Mutations in a nanobody designed against Trichococcus shikimate kinase

The starting design is a 112-residue nanobody (VHH) that lies along a helix near the C-terminus of shikimate kinase from Trichococcus and reaches across to a neighboring helix. All structures are computed, and the effect of each mutation is inferred from computation rather than measured. Both chains are numbered sequentially, without an antibody numbering scheme.

Target sequence: MGKNIILIGLPGAGKTTLGKLLSNITGFRFIDSDAFIEEKTGKSITDLFQIGEDYFRSIESDAYKEIADFEDTIVSTGGGVVKRSENIVVLKKSGIVYYIDRAVEDITHDIEVSHRPLLKDGLERIYALKAERESLYQEAADFVVKNDKPLEELAAEIIARHYGAGKEGPAHDNPQ

Starting design: EVQLVESGGGLVQAGGSLRLSCVASGITLGNFIHAWYRQPPGNERDWVATIFNDIIVSADSVKGRFTVSRDNAKNTLYLQMNSLEPEDTATYYCWDYRRNIWGQGTLVTVSS

Modelled complex:
């Protein structure tokens, strides 16, 4: 009871799909942070970025402050959540952070299986994001969960770590 | 009364095997989420392995050595522990997710 489940990782890491499954299992509310921002502002993420990246990041940080006040919530964060360390500090006040680590090769493989052309810039962007952000994701995470197995196995691991971190045997208190 | 009771712990030499049992009473375990945790002496409780319906997931430290299983006819969760190492010394607990209940624990000591 209580602590939020915060999912971080690259675009295509499976955060939203995993978050919805976790919501069904736990009964927790599911929030996609980008959808939350769009509802709050009345503008698309694309429109906000056109004003400026720093402008978007400020709005994003304000949204994470609001989200951090929720209880019993699963949050699928934007891939850039780690670009401002205060986002992680704020989210950890009420949540446990799980880095969903999916190999770039698996992300690009899903694109190829869909028979969509893979643009050179898109592939290079995914590798660049990994290189740029890997140490940030690792530093931010309370737990690293490798997405190299079926979705139900990921959900089971997260649930086990989430309740194990906050619960002990009889006569034990929750960690503070 | 609802409870989980672990048994099968004890002293074992490194390289040996043990099978832990967790018998549920007052409830039916069913097929949902059940797990094993362990608490080494003087340390925090760690996750060991989970069974979710028929899916089994294990912590990296025990992967390939420990296997969780469930026998619904006996209302019992099992942990098969092979190739035991001194670092596996801990009190082992079973857990039922749906009711968020824990057993009392069974001590496993692995000697070198």
């Amino acid at each position: 009871m209580g602590k939020n489940i915060i999912l971080i990782g690259l675009p295509g890491a499976g955060k939203t799909t995993l978050g919805k499954l976790l919501s069904n299992i736990t009964g927790f509310r599911f929030i996609d942070s980008d959808a939350f921002i769009e509802e709050k502002t009345g503008k698309s993420i694309t429109d906000l970025f056109q004003i400026g990246e720093d402008y978007f990041r400020s709005i994003e940080s304000d949204a994470y402050k609001e989200i951090a006040d929720f209880e019993d919530t699963i949050v699928s964060t934007g891939g850039g959540v780690v670009k401002r360390s205060e986002n992680i500090v704020v989210l950890k006040k009420s949540g446990i952070v799980y880095y969903i680590d999916r190999a770039v090769e698996d992300i690009t493989h899903d694109i190829e299986v869909s028979h969509r052309p893979l643009l050179k810039d898109g592939l290079e962007r995914i590798y660049a994001l990994k290189a740029e952000r890997e140490s940030l994701y690792q530093e931010a995470a309370d737990f690293v969960v490798k997405n190299d197995k079926p979705l139900e196995e990921l959900a089971a691991e997260i649930i086990a770590r989430h309740y194990g971190a906050g619960k002990e045997g009889p006569a034990h208190d929750n960690p503070q | 009364e609802v409870q989980l009771v672990e048994s099968g712990g004890g002293l074992v030499q490194a390289g040996g095997s043990l099978r832990l049992s967790c018998v549920a009473s007052g409830i039916t375990l069913g097929n949902f989420i059940h797990a094993w945790y362990r608490q080494p002496p003087g340390n925090e409780r760690d996750w060991v392995a989970t069974i979710f319906n028929d899916i089994i997931v294990s912590a990296d430290s025990v992967k390939g050595r420990f296997t969780v299983s469930r026998d619904n006819a006996k209302n019992t969760l099992y942990l098969q522990m092979n190739s035991l190492e001194p670092e596996d010394t801990a009190t082992y607990y079973c857990w039922d997710y749906r009711r968020n209940i824990w057993g009392q624990g069974t001590l496993v000591t692995v000697s070198s």

In CDR1, binder F32 rests on target I25 and binder I33 on target I159. In CDR2, F52 lies against target I25 and A156, I55 against E152 and E153, and V57 against E153. In CDR3, W95 and Y97 both meet target Y163, and Y97 also reaches I159. From the framework, W47 covers target E157, A160 and R161, while Y37 touches A160 and G164 and hydrogen-bonds to the backbone of A160. Each design is built on, and compared with, the best one so far, called the baseline. Mutations always refer to binder residues.

The first design combines I56→E and Y97→N. I56 only grazes target E153, whereas Y97 rests on target I159 and Y163. In the prediction, the pair appears highly detrimental to binding, and no reliable binding mode emerges. Asparagine cannot cover the nonpolar surface that a tyrosine ring does, and glutamate brings negative charge toward an acidic residue, so either could be responsible. The baseline is unchanged.

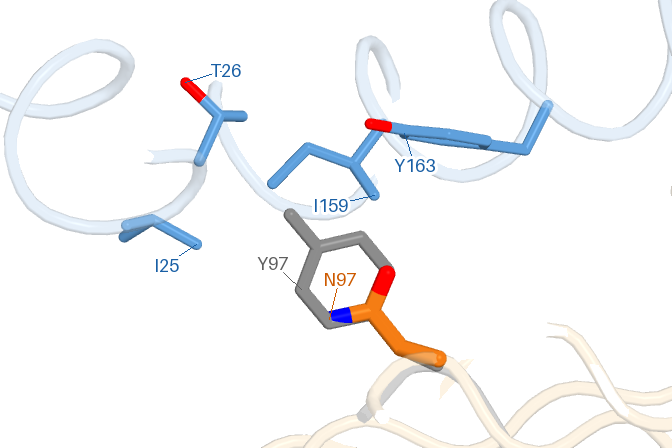
Y97→N laid onto the starting pose near target I25, T26, I159 and Y163, with the old side chain in gray, the new one in orange and target residues in blue. Here and below, any dashes link polar atoms that lie close in one sampled model; a bond that most other predictions lack is treated as absent in the text.

V57→R replaces the CDR2 valine that sits against target E153. In this variant, the predicted association with the target is far weaker than in the baseline, and the nanobody has no well-defined placement. Arginine might seem a natural partner for glutamate, but valine presumably meets the nonpolar stem of E153, in a space that may not admit a long, charged side chain. V57 is kept.

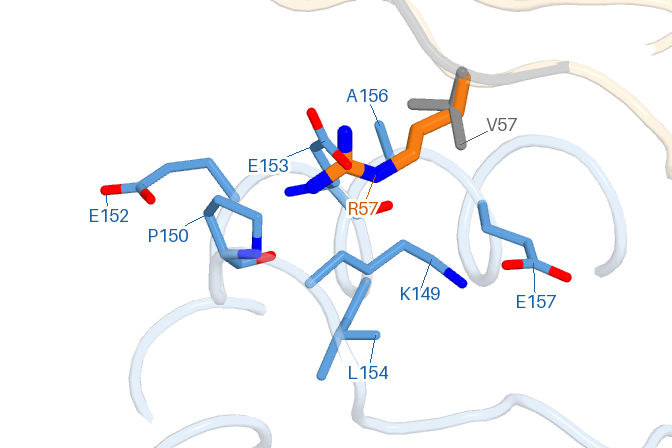
V57→R laid onto the starting pose, with target residues including K149, E153, A156 and E157.

The next design pairs F32→S, at the ring touching target I25, with V57→N, beside target E153. When these are introduced into the baseline, modelled binding is severely weakened. The complex cannot be placed with confidence. Both mutations exchange a hydrophobic side chain for a small polar one, which plausibly costs buried surface, although their shares cannot be separated. Neither is retained.

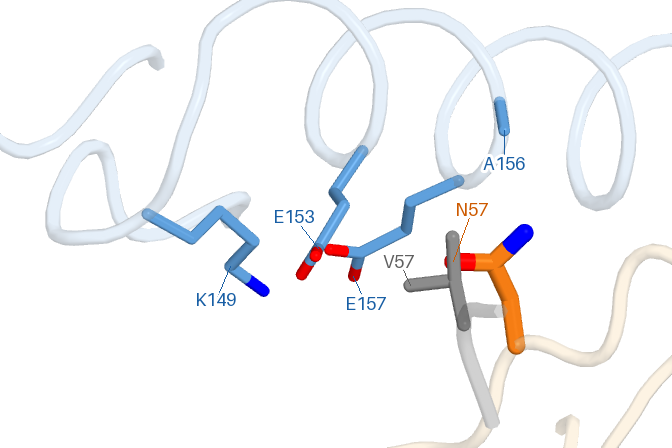
V57→N with target K149, E153, A156 and E157.

Y97→W enlarges the CDR3 aromatic residue that lies on target I159 and Y163. Its predicted effect on binding is strongly unfavorable, leaving no dependable pose to inspect. Aromatic character alone is evidently insufficient, and the wider indole may not sit where the single ring does. The starting design remains the baseline.

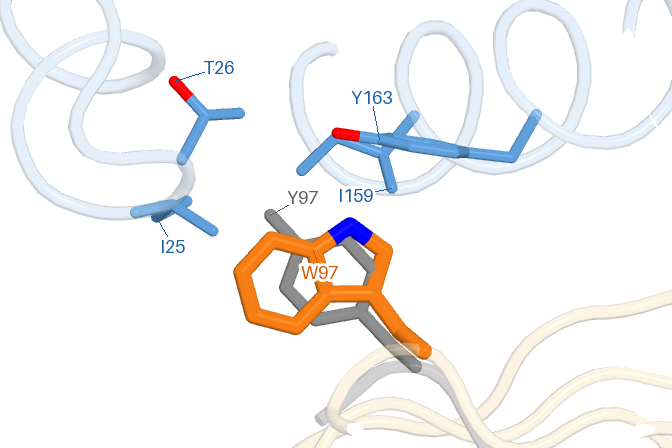
Y97→W laid onto the starting pose near target I25, T26, I159 and Y163.

Y97→K puts a flexible, positively charged side chain in place of the same ring on target I159 and Y163. With it in the sequence, affinity is expected to be much lower. The binding mode is again uncertain. Lysine has an aliphatic stem but no flat face, and neither of these target residues can offset its charge, which may explain the loss. Tyrosine stays.

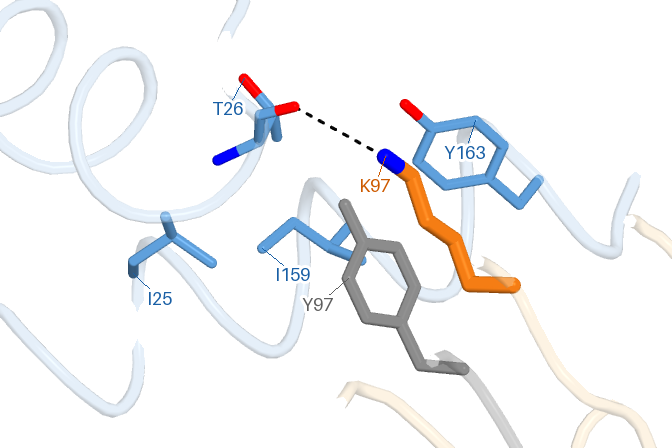
Y97→K with target I25, T26, I159 and Y163.

F32→L keeps a hydrophobic residue at the CDR1 contact with target I25 but removes the ring. Predicted binding deteriorates, though less sharply than in the preceding designs, and the placement is not reliable. The size or flatness of phenylalanine may matter here, either for reaching I25 or for supporting the loop. The mutation is dropped.

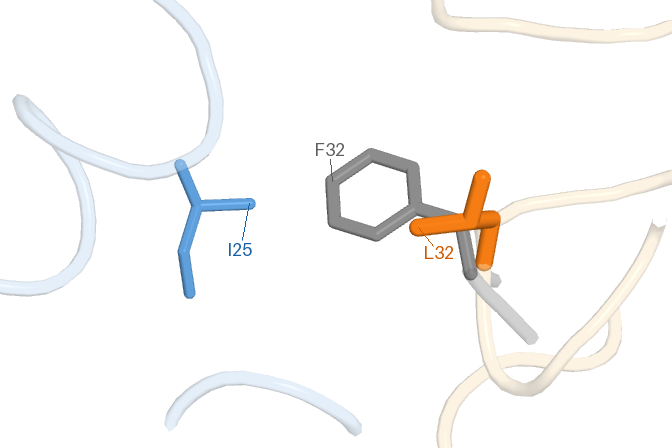
F32→L with target I25.

I33→M exchanges the branched CDR1 residue touching target I159 for a longer, unbranched one. It appears highly beneficial to binding in the prediction. M33 keeps the contact with I159 and extends to target A156, while binder N100 now settles against target Y163. Methionine is flexible and nonpolar, and it probably fills the space beside the small alanine more completely than isoleucine can. This design becomes the baseline.

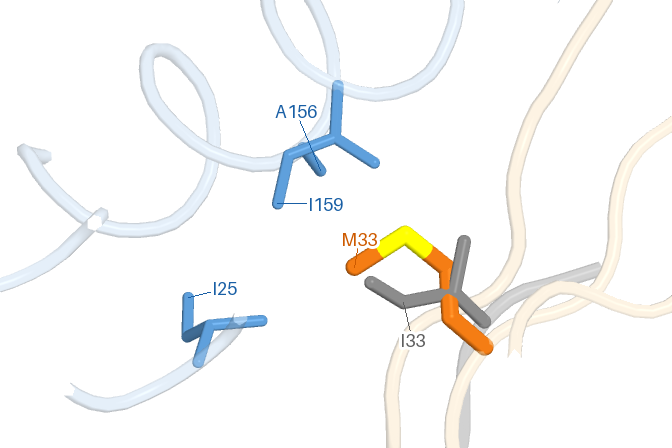
I33→M with target I25, A156 and I159.

Y97→P and R99→Y alter CDR3 together. In the new baseline, Y97 touches target T26, I159 and Y163, and R99 just brushes P175 in the target's tail. The computed association of this variant is far weaker than that of the baseline, with no trustworthy pose. Proline removes the aromatic ring and constrains the backbone. Given the earlier results at position 97, it is the likelier cause, although R99→Y is not tested alone. Both are discarded.

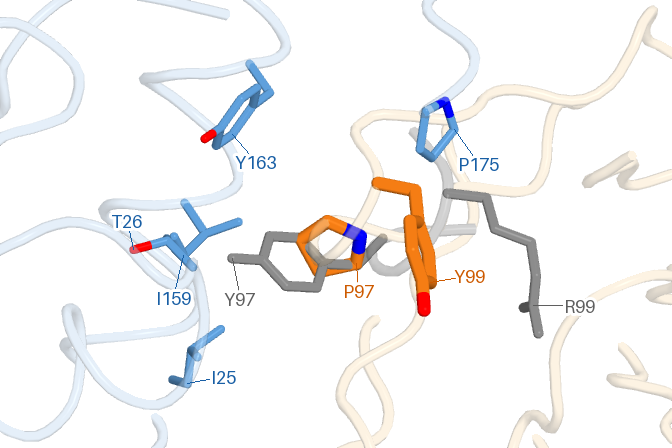
Y97→P and R99→Y with target I25, T26, I159, Y163 and P175.

F52→W and I55→V enlarge one CDR2 residue and trim another. F52 lies on target I25 and A156, and I55 on target E152 and E153. When the two are introduced into the baseline, predicted binding is improved. W52 keeps I25 and reaches E152 in place of A156, while V55 retains both glutamate contacts. Elsewhere, binder Y97 gains a hydrogen bond to the backbone of target I25, and a salt bridge between binder E44 and target K167 is lost. The indole may bridge the two helices better, with the shorter valine leaving it room, but neither mutation can be credited separately. Both join M33 in the baseline.

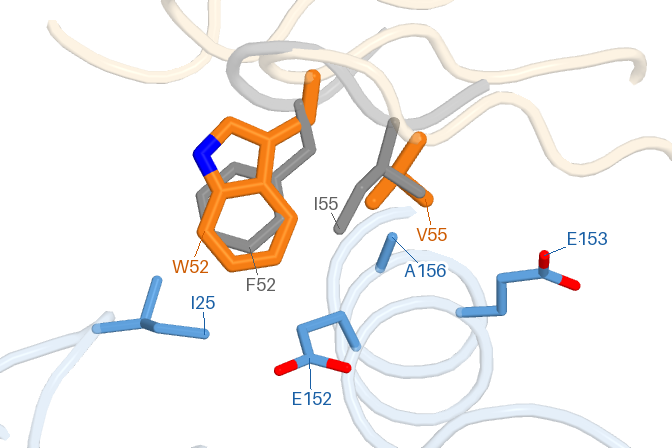
F52→W and I55→V with target I25, E152, E153 and A156.

V57→F places a large hydrophobic ring at the valine contact with target E153. The modelled effect on binding is strongly unfavorable, and no stable placement is found. Since arginine also does poorly here, as does the design containing asparagine, the position seems to need a side chain that is compact as well as nonpolar. The baseline keeps V57.

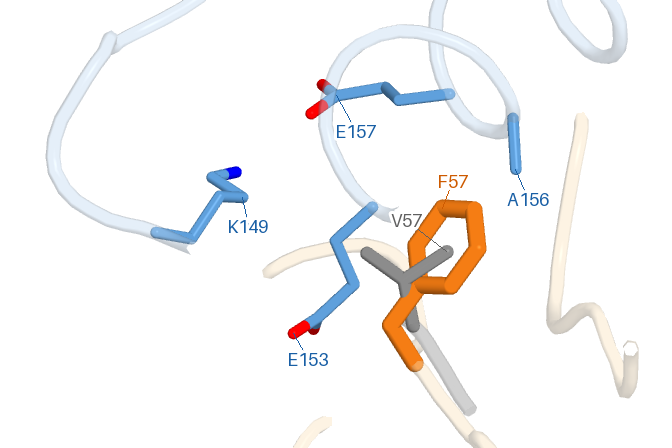
V57→F with target K149, E153, A156 and E157.

W95→L replaces the CDR3 tryptophan that lies against target Y163 with a smaller aliphatic residue. Once it is in the sequence, expected affinity is much lower. The resulting pose is too uncertain to interpret. Leucine preserves hydrophobicity but probably cannot supply the broad surface that the indole presents to the tyrosine ring. It is not carried forward.

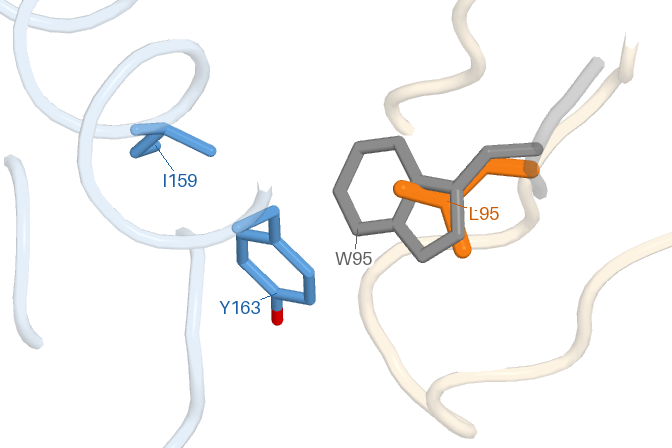
W95→L with target I159 and Y163.

V55→S and Y97→G are made together. V55 touches target E152 and E153, while Y97 contacts target I25, I159 and Y163 and hydrogen-bonds to the I25 backbone. Predicted binding deteriorates sharply. S55 only skims the two glutamates, and G97 makes no persistent contact. Binder R45 gains a salt bridge to target D173 and binder W102 touches target N174, but these additions on the tail apparently do not replace the packing lost on the helices. The damage cannot be apportioned between the mutations, and neither is kept.

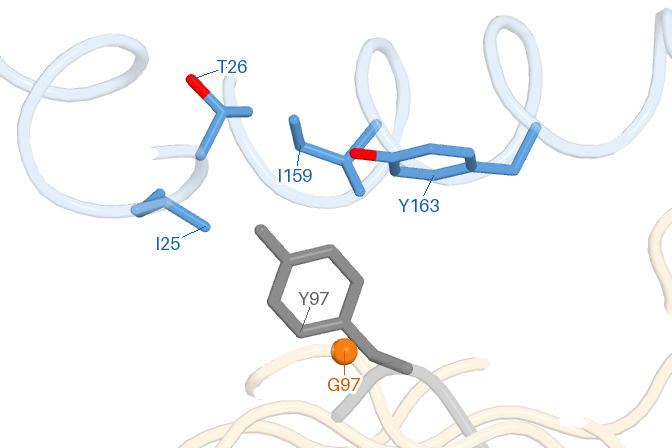
Y97→G with target I25, T26, I159 and Y163.

N53→S shortens a polar CDR2 residue that has no lasting contact with the target. It appears inconsequential for predicted binding. S53 likewise stays clear of the target, which probably explains the tolerance. The salt bridge between binder R45 and target D173 appears again, without evident benefit. The baseline stands.

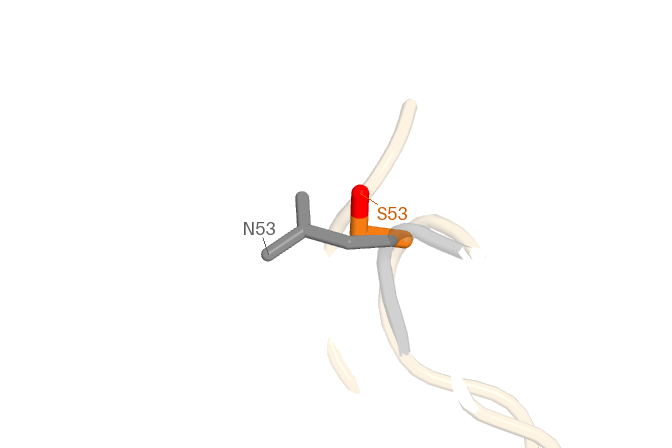
N53→S, with no target residue close enough to be drawn.

I56→E is now made alone, at the residue that grazes target E153. In this variant, the computed association is about as strong as in the baseline. E56 remains marginal to the interface. Binder T50 picks up a contact with target A156, and binder K63 comes near the like-charged target K149. This tolerance suggests that Y97→N caused the loss in the first design, although the background differs. I56 is retained.

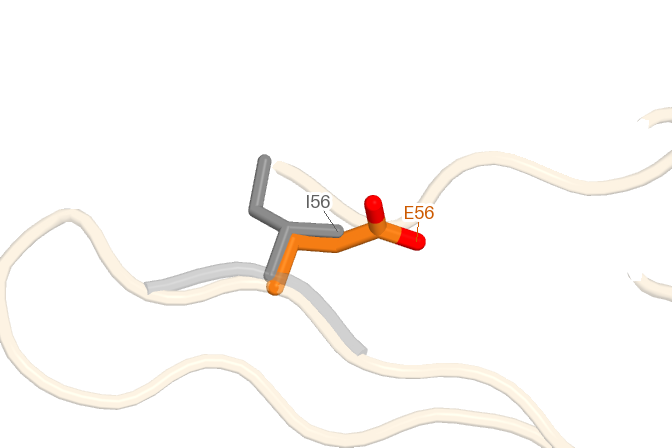
I56→E, with no target residue close enough to be drawn.

V55→L and Y97→W enlarge two side chains, the valine on target E152 and E153 and the tyrosine spanning target I25, I159 and Y163. When both are introduced into the baseline, modelled binding is weakened, and the nanobody shifts on the target. L55 keeps both glutamate contacts. W97 touches I25, T26, I159, Y163 and N174 and hydrogen-bonds to N174 and P175, but the bond to the I25 backbone is gone. Binder R98, R99 and N100 also engage the tail, at N174, D173 and P170 respectively. These added contacts do not explain the decline. The tail may be too flexible to anchor a binder, and tryptophan has already fared poorly at position 97, though L55 could contribute. The baseline is unchanged.

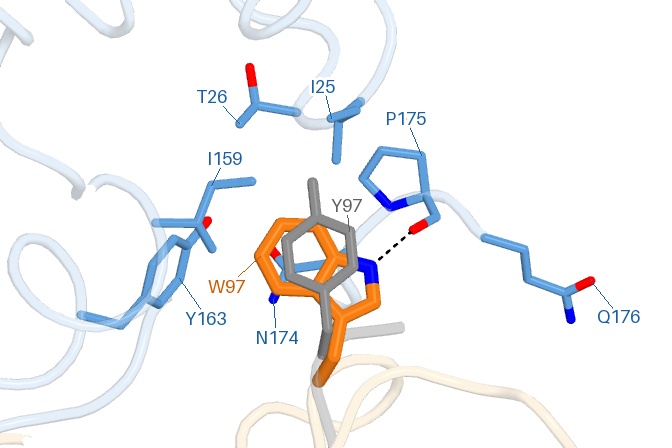
Y97→W with target I25, T26, I159, Y163, N174, P175 and Q176.

W95→T substitutes a small, polar, branched residue for the indole on target Y163. Its predicted effect on binding is strongly unfavorable, and the complex has no reliable pose. Together with the leucine result, this points to a need for a large aromatic side chain, whether to cover Y163 or to support CDR3. W95 is kept.

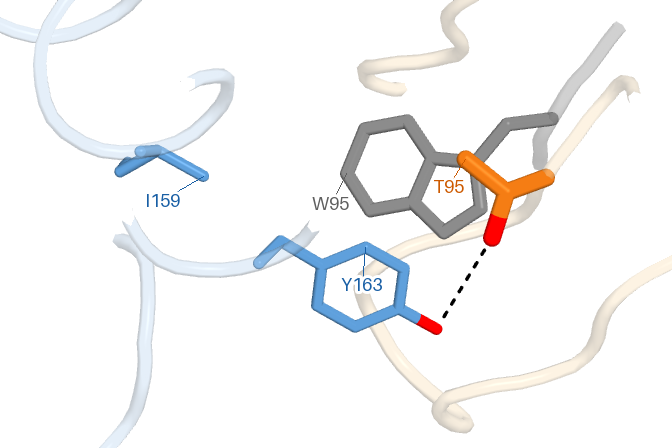
W95→T with target I159 and Y163.

The best design overall carries I33→M, F52→W and I55→V. It has a confidently modelled interface and is predicted to bind far better than the starting design.

Final design: EVQLVESGGGLVQAGGSLRLSCVASGITLGNFMHAWYRQPPGNERDWVATIWNDVIVSADSVKGRFTVSRDNAKNTLYLQMNSLEPEDTATYYCWDYRRNIWGQGTLVTVSS

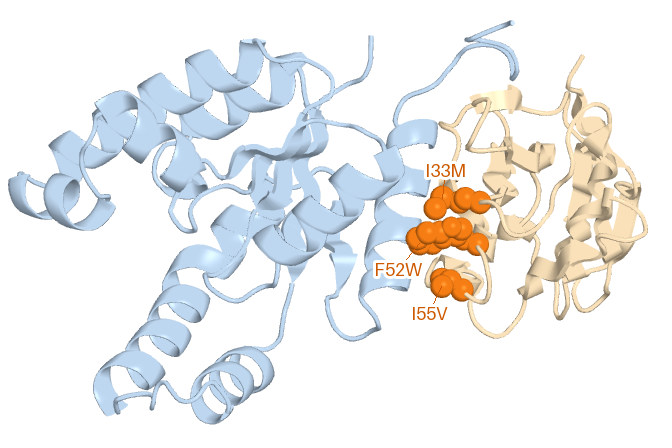
The final complex, with the target in pale blue, the binder in pale orange and the side chains that differ from the start as orange spheres.

For this target, the predictions favor closely fitted nonpolar and aromatic side chains on the helix face from E152 to G164 and on neighboring I25. The binder does best with flexible M33 across target A156 and I159, a large aromatic W95 on Y163, and Y97 spanning I25, I159 and Y163 with a hydrogen bond to the I25 backbone. In CDR2, W52 and V55 are favored as a pair, and compact V57 suits target E153 despite its charge. Phenylalanine is preferred to leucine at binder position 32, at least in the starting design. Framework Y37 and W47 hold the region around target A160 in both the starting and final models but are not varied, while binder positions 53 and 56 tolerate the polar substitutions tried. The predictions argue against replacing Y97, shrinking W95, placing bulk or charge at position 57, or trading packing on the helices for contacts with the target's tail.